Side-chain swaps in a minibinder for a Sel1 repeat-containing protein

The target is a Sel1 repeat-containing protein from Chromatiaceae: MHLISLNTASALTGIAKRTLWRYIQDGRLKTACDLSGAKTHVELTDALALNATQLTSEQISLALAADSGDAIAQCELALWLLDCQRLTLARDWFAQSARSGYPDAMCWLARAYLTGEGVELNLETGVQWLDKAAHKGHPLGQALHQFLHSPTGQELLHAQNQTALNQALDDLERHVILNTLNEMADTAST

The starting binder is: MTEKSLRRRIYQVVIAWQYAKNVGDKEEADFYLALFKEKKRKVLKNPKLKKYYLKMREEFKEVAQ

A model of the two together, with the target as the first chain:
């Protein structure tokens, strides 16, 4: 028996949170009393049964860890939601992970604000999250931070040419990741 | 799994490895290196995913100066 929040149930089933509330009101989905009173919880298998959602044991373990506040698991769940094209939900889970201090999630959240993907565009907020990731030593965060605080990066931010900014961020990210992947792959050769 | 999804998963592990190295956490870096080896092994056994992975490796040659 696993109790999960409605946010987690919505992420796993694809059922909108408002619809889950309607099912609760109609008696189709039972709630469990949260003794702290903080959030409404439902039983995992009851939620999955609403639309016959099938999850692997690995996906269930990930969901339970994310629901309990594991920042790395929250970031992983967010990535899974991206794969499912659920951008707003993915951003929300990145935000939970980033608030818990996970630097990888800070970079994903920064990118969302800098591009307006899944959230209203906010360049200032995006740069602030990127600065936090860079301060923690995140390699992509450091590269993007260095670029955006350069004269060229500042020009792009002030020009408000979103297409040019997005392209520059994509190019830098690709360069950093591909170089790192090559280094890692060479180290892993056996 | 799509090519885009595979890229995200590989990027996540690669960046986590580099981060662990940057902060001097050797044990964590070893964990992500092992995780990369396991993911690579599984990817290379699947012909569709292998094609996506090899495409990414060819891109390194284009980025290298």
């Amino acid at each position: 028996m696993h109790l999960i929040s409605l946010n987690t149930a919505s992420a796993l089933t694809g059922i909108a949170k408002r619809t889950l509330w309607r099912y609760i009101q109609d008696g189709r989905l039972k709630t469990a009393c949260d003794l702290s009173g903080a959030k409404t919880h439902v039983e995992l298998t009851d939620a999955l049964a609403l639309n016959a959602t099938q999850l692997t044991s690995e996906q269930i373990s990930l969901a339970l860890a994310a629901d309990s506040g594991d920042a790395i698991a929250q970031c992983e769940l967010a990535l899974w939601l991206l794969d499912c094209q659920r951008l707003t939900l993915a951003r929300d889970w990145f935000a939970q992970s980033a608030r818990s201090g996970y630097p990888d999630a800070m970079c994903w959240l920064a990118r969302a604000y800098l591009t307006g993907e899944g959230v209203e565009l906010n360049l200032e907020t995006g740069v602030q999250w990127l600065d936090k990731a860079a301060h923690k030593g995140h390699p992509l965060g450091q590269a993007l931070h260095q670029f955006l605080h350069s004269p060229t990066g500042q020009e792009l931010l002030h020009a408000q040419n979103q297409t040019a900014l997005n392209q520059a961020l994509d190019d830098l990210e690709r360069h950093v990741i591909l170089n790192t992947l090559n280094e890692m792959a060479d180290t892993a050769s056996t | 799994m799509t090519e885009k999804s595979l890229r995200r998963r590989i990027y996540q592990v690669v960046i986590a490895w580099q981060y662990a190295k940057n902060v001097g956490d050797k044990e964590e870096a070893d964990f992500y290196l092992a995780l990369f080896k396991e993911k690579k092994r599984k990817v290379l056994k699947n012909p569709k995913l292998k094609k996506y992975y090899l495409k990414m490796r060819e891109e390194f040659k284009e980025v290298a100066q």

All structures and binding effects here are predicted by computer, not measured.

In the starting binder, our initial template, Gln12 (helix 1) hydrogen-bonds to target Glu76, and Phe36 (helix 2) rests on target Leu181, Met184 and Ala188. Is the interaction likely to be reinforced by Q12H with F36L? Prediction: no, likely undermined. No reliable pose emerges, and either swap could be responsible.

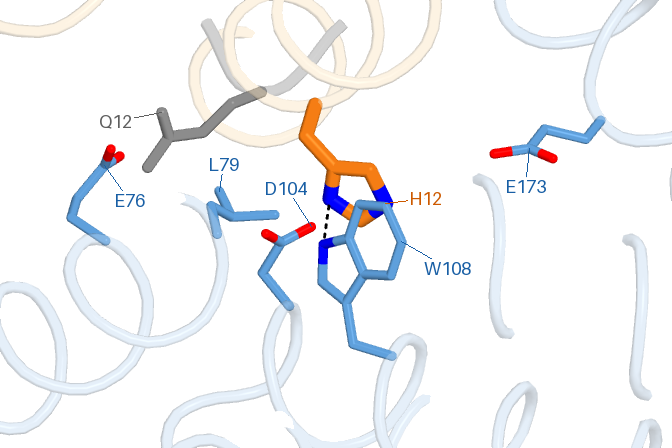
Q12H near target Glu76 and Leu79, with the old side chain gray, the new one orange and target residues blue. Here and below, any dashes link polar atoms that lie close in one sampled model; the text counts only contacts that most of the models share.

In helix 1, Arg8 pairs with target Asp83 and touches Leu82 and Trp108, while Tyr11 meets target Ile177. Do R8N and Y11T bring about stronger binding? Prediction: yes, much stronger. Asn8 only grazes the target and Thr11 keeps Ile177, but new salt bridges link binder Lys4 to target Glu117, and binder Arg7 to target Asp170 and Glu173. Smaller side chains may let the helix settle against these acids. This mutant becomes the template.

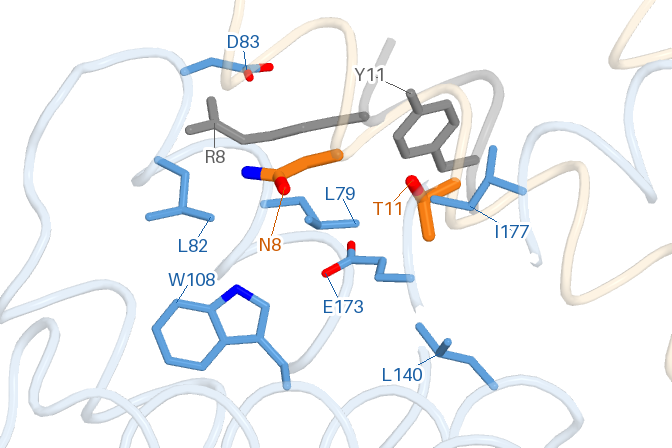
R8N and Y11T among target Leu82, Asp83, Trp108 and Ile177.

Phe36 lies on target Leu181 and Met184; in helix 3, Glu59 brushes target Arg174 and Ala64 brushes His175 and Leu178. Are F36Q, E59L and A64L together affinity-enhancing, affinity-reducing or affinity-neutral? Prediction: strongly affinity-reducing. The pose becomes uncertain, perhaps because polar glutamine suits that greasy patch poorly.

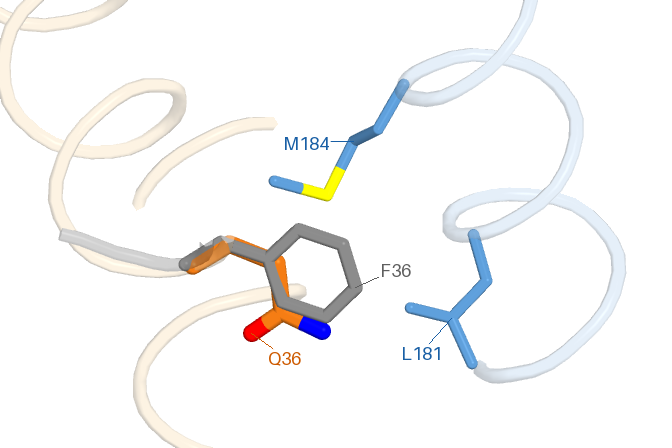
F36Q beside target Leu181 and Met184.

Arg7 bridges to target Asp170 and Glu173, Ile15 (helix 1) nestles against target His138, Pro139 and Leu140, and Glu59 skims target Arg174. Does the R7T, I15W, E59Q mutant bind less well than the template? Prediction: yes, far less well. It has no dependable pose. Threonine cannot form salt bridges, and tryptophan may be too bulky.

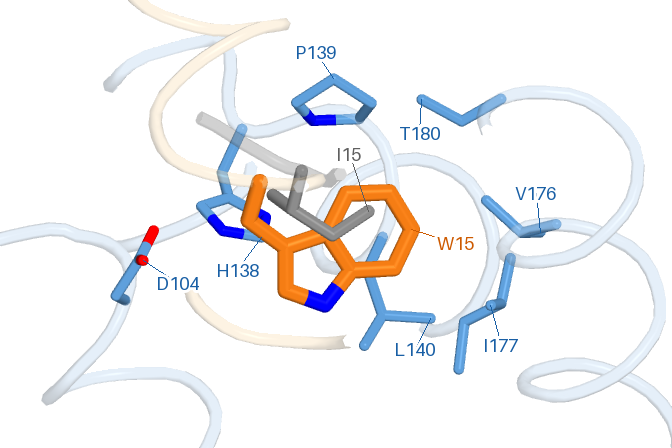
I15W beside target His138, Pro139 and Leu140.

Thr2, in a loop, grazes target Gln85; Arg9 (helix 1) pairs with target Glu76 and Asp83; Thr11 touches target Ile177. Do T2L, R9N and T11Y leave the target bound more firmly? Prediction: no, much less firmly. The model cannot place this mutant with confidence. Losing the arginine's charge or restoring the large tyrosine could explain it.

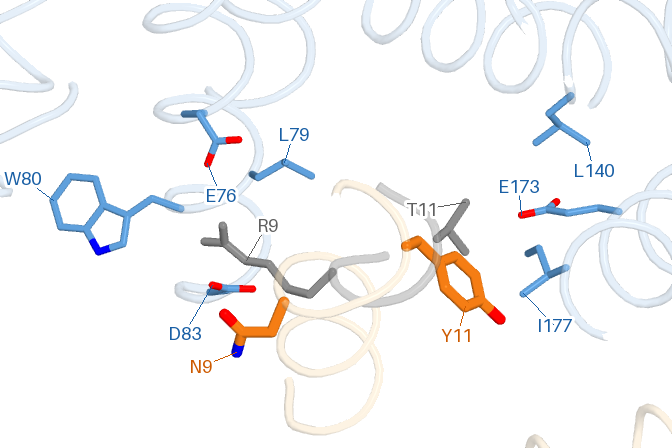
T11Y and R9N laid onto the template's pose, near target Glu76, Asp83 and Ile177.

In helix 1, Ser5 hydrogen-bonds to target Asp83 and Val14 sits against target Thr180, Leu181 and Met184, a patch it shares with Phe36. How would you describe the impact of S5P, V14S and F36I on binding? Prediction: very negative, most likely. No convincing pose appears. Proline can disturb a helix, and the other swaps reduce nonpolar surface.

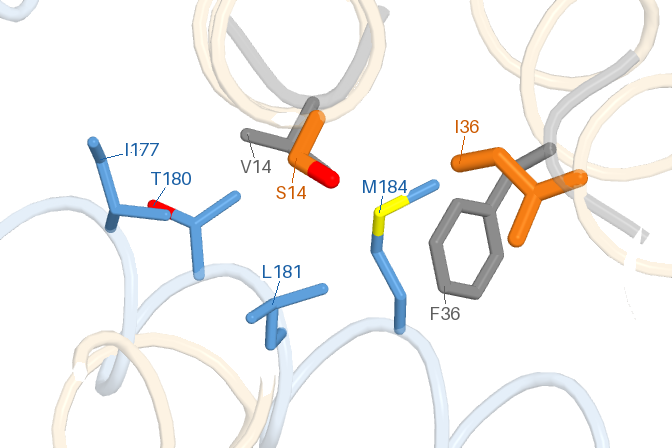
V14S and F36I laid onto the template's pose, near target Thr180, Leu181 and Met184.

Like Val14, Arg57 (helix 3) touches target Leu181, and it also hydrogen-bonds to Asn182. Is the interaction likely to be reinforced by V14S with R57S? Prediction: no, likely badly undermined. The pose is again unresolved. Both mutants carrying Ser14 fare poorly, suggesting a need for nonpolar packing there, though neither isolates the swap.

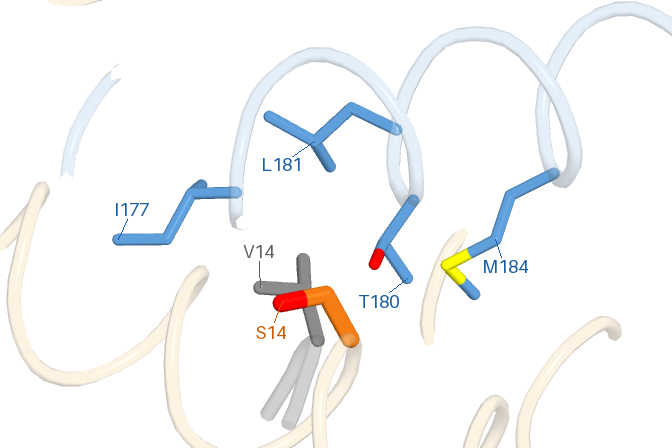
V14S beside target Thr180, Leu181 and Met184.

Gln18 (helix 1) contacts target Pro139, and Leu33 (helix 2) contacts target Met184. Do Q18K and L33F bring about stronger binding? Prediction: yes, stronger binding results. Lys18 keeps Pro139 and adds a salt bridge to target Glu183, while Phe33 extends to target Ala188. Charge pairing and broader nonpolar cover may both help. This mutant is the new template.

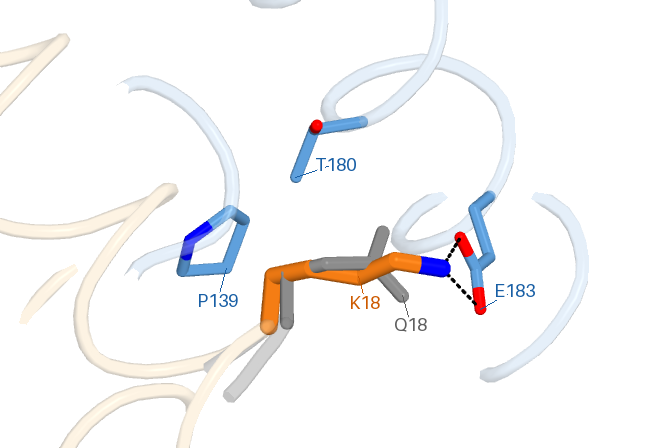
Q18K beside target Pro139 and Glu183.

Ile15 fits against target His138, Pro139 and Leu140, neighbouring Ala16 has no lasting contact, and Val63 (helix 3) brushes target Asp171 and Arg174. Are I15G, A16N and V63A together affinity-enhancing, affinity-reducing or affinity-neutral? Prediction: strongly affinity-reducing. Asn16 hydrogen-bonds to target Tyr102 and Asp104, but Gly15 only skims Pro139 and Ala63 loses touch. Glycine probably leaves a hollow and loosens the helix.

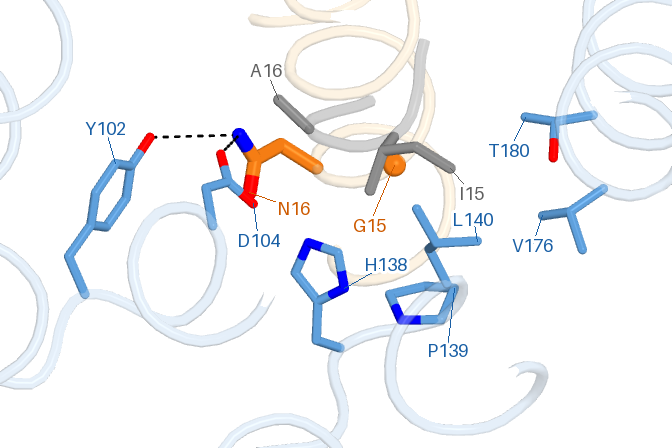
I15G and A16N near target Tyr102, Asp104, His138, Pro139 and Leu140.

Asn8 now rests on target Trp108, and Arg9 bridges to target Glu76 and Asp83. Does the N8M, R9I mutant bind less well than the template? Prediction: yes, less well. Met8 adds contact with target Leu79 and Leu82, but Ile9 makes no lasting contact, and binder Gln12 loses its hydrogen bond to Glu76. The extra packing apparently cannot replace these polar links.

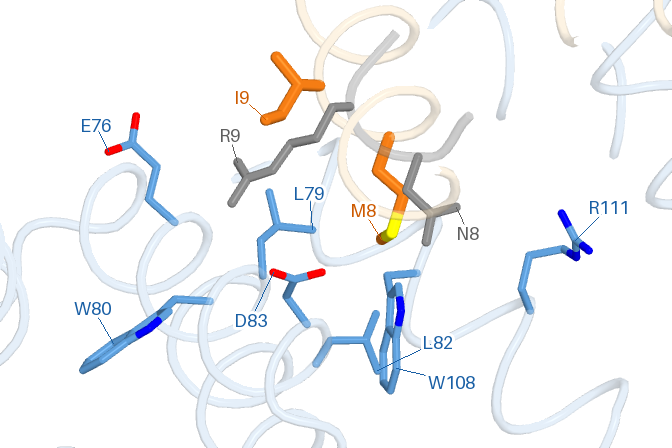
N8M and R9I among target Glu76, Leu79, Leu82, Asp83 and Trp108.

Tyr19 (helix 1) hydrogen-bonds to the backbone of target Lys136 and lines the adjoining loop; Phe60 (helix 3) covers target Arg174, Ile177, Leu178 and Leu181. Do Y19T and F60T leave the target bound more firmly? Prediction: no, about as firmly. The binder shifts: Thr19 stays on the loop, Thr60 hydrogen-bonds to target Asn182, and binder Lys21 pairs with target Glu183, while Lys4 and Arg7 lose their salt bridges. Gains seem to offset losses, and the template stays.

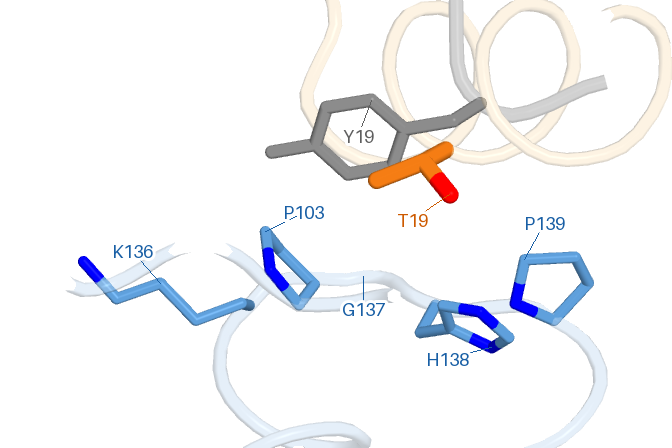
Y19T beside target Lys136, Gly137, His138 and Pro139.

Arg9 reaches target Glu76, Leu79 and Asp83, and Phe33 lies on target Met184 and Ala188. How would you describe the impact of R9K and F33Y on binding? Prediction: negative, most likely. Tyr33 keeps the same partners, but Lys9 holds only Asp83. Arginine's broad charged tip may span the acids better than lysine's.

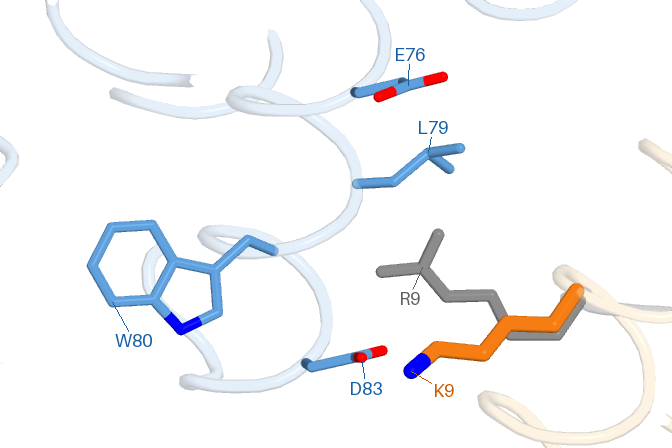
R9K near target Glu76, Leu79 and Asp83.

Lys4 (helix 1) pairs with target Glu117, Tyr19 bonds to target Lys136, and Phe60 packs around target Leu178. Is the interaction likely to be reinforced by K4R, Y19F and F60L? Prediction: no, likely left as is. Arg4 keeps the bridge, Phe19 packs without the hydrogen bond, and Leu60 retains most of its partners. These conservative swaps appear tolerated but are not carried forward.

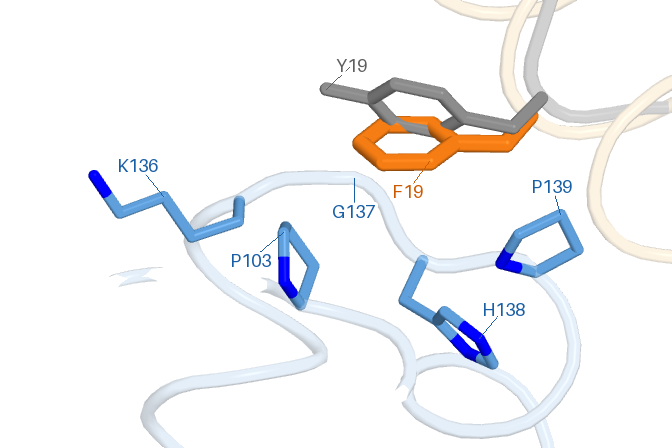
Y19F beside target Pro103, Lys136, Gly137 and Pro139.

Phe33 spans target Met184 and Ala188, while Ala64 just reaches target Leu178. Do F33V and A64V bring about stronger binding? Prediction: no, binding weakens. Val33 touches only Met184, and Val64 has no stable contact. Valine is probably too short at position 33.

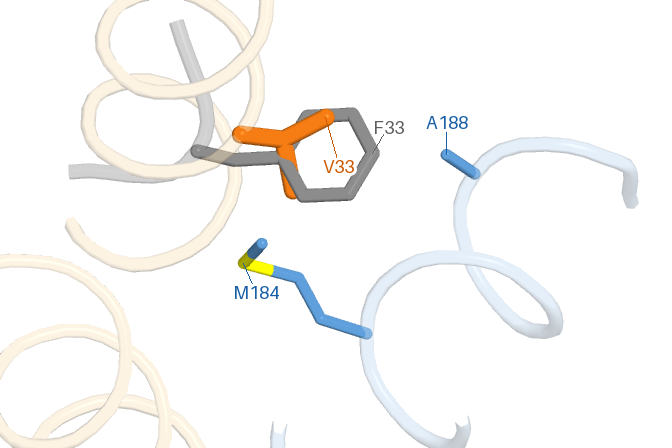
F33V beside target Met184 and Ala188.

Arg7 pairs with target Asp170 and Glu173, and Arg9 with target Glu76 and Asp83. Are R7Y and R9L together affinity-enhancing, affinity-reducing or affinity-neutral? Prediction: strongly affinity-reducing. Tyr7 offers just a hydrogen bond to Glu173, Leu9 disengages, and binder Lys4 loses its bridge too. This acidic surface appears to need positive partners.

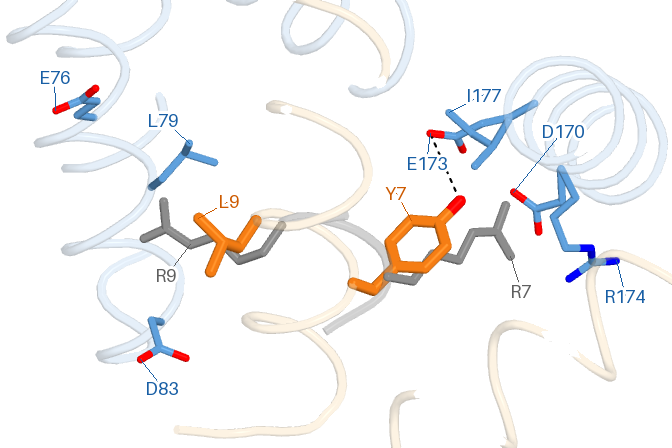
R7Y and R9L near target Glu76, Asp83, Asp170 and Glu173.

Ile15 leans on target His138, Pro139 and Leu140, and Phe60 on target Arg174, Ile177, Leu178 and Leu181. Does the I15S, F60E mutant bind less well than the template? Prediction: yes, far less well. No trustworthy pose is found. Serine may underfill its site, and position 60, which accepts threonine or leucine, may not tolerate a charge among nonpolar residues.

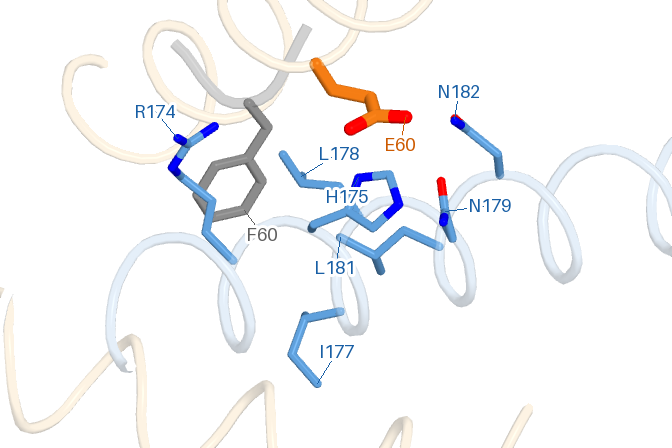
F60E near target Arg174, Ile177, Leu178 and Leu181.

Ala16 and Lys42 (helix 2) make no lasting target contact, and Glu59 grazes target Arg174. Do A16N, K42R and E59D leave the target bound more firmly? Prediction: yes, more firmly. Asn16 brushes target Tyr102 and Asp104, Arg42 stays clear, Asp59 still grazes Arg174, and binder Arg7 regains packing against Arg174. Such small changes do not clearly explain the gain. This mutant becomes the template.

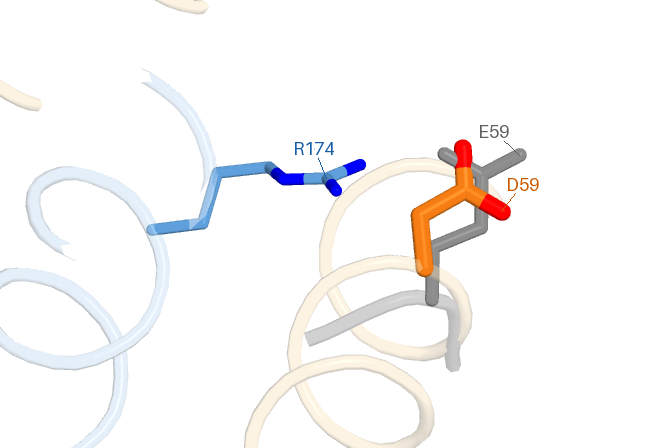
E59D beside target Arg174.

The best design overall carries R8N, Y11T, A16N, Q18K, L33F, K42R and E59D, and is predicted to bind far better than the start, with a confidently modelled interface: MTEKSLRNRITQVVINWKYAKNVGDKEEADFYFALFKEKKRRVLKNPKLKKYYLKMREDFKEVAQ

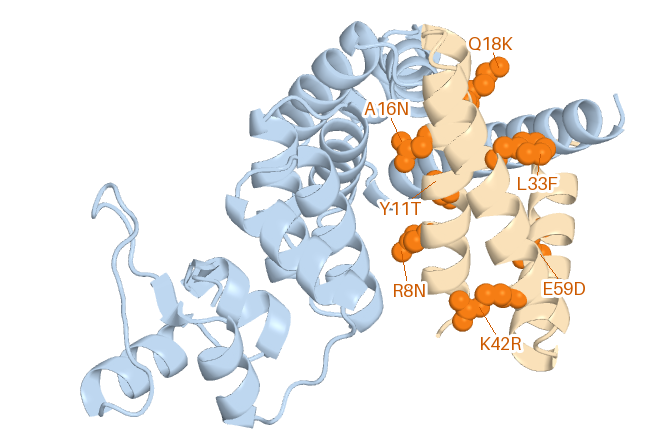
The final complex, with the target pale blue, the binder pale orange and side chains that differ from the start as orange spheres.

What does this target want? Every mutant combines swaps, so single positions are read by inference. The predictions favor positive residues along binder helix 1 facing the target's acids: lysine or arginine at 4 for Glu117, arginine at 7 for Asp170 and Glu173, arginine at 9 for Glu76 and Asp83, and lysine at 18 for Glu183. They also favor the compact pair Asn8 and Thr11.

For packing, they favor binder Ile15 against target His138 to Leu140, and binder Val14, Phe33 and Phe36 over the target helix around Leu181 and Met184. Positions 19 and 60 are more forgiving. The predictions argue against replacing Arg7, Arg9 or Phe36, making position 14 polar, shrinking or greatly enlarging position 15, shortening position 33, or placing an acid at 60.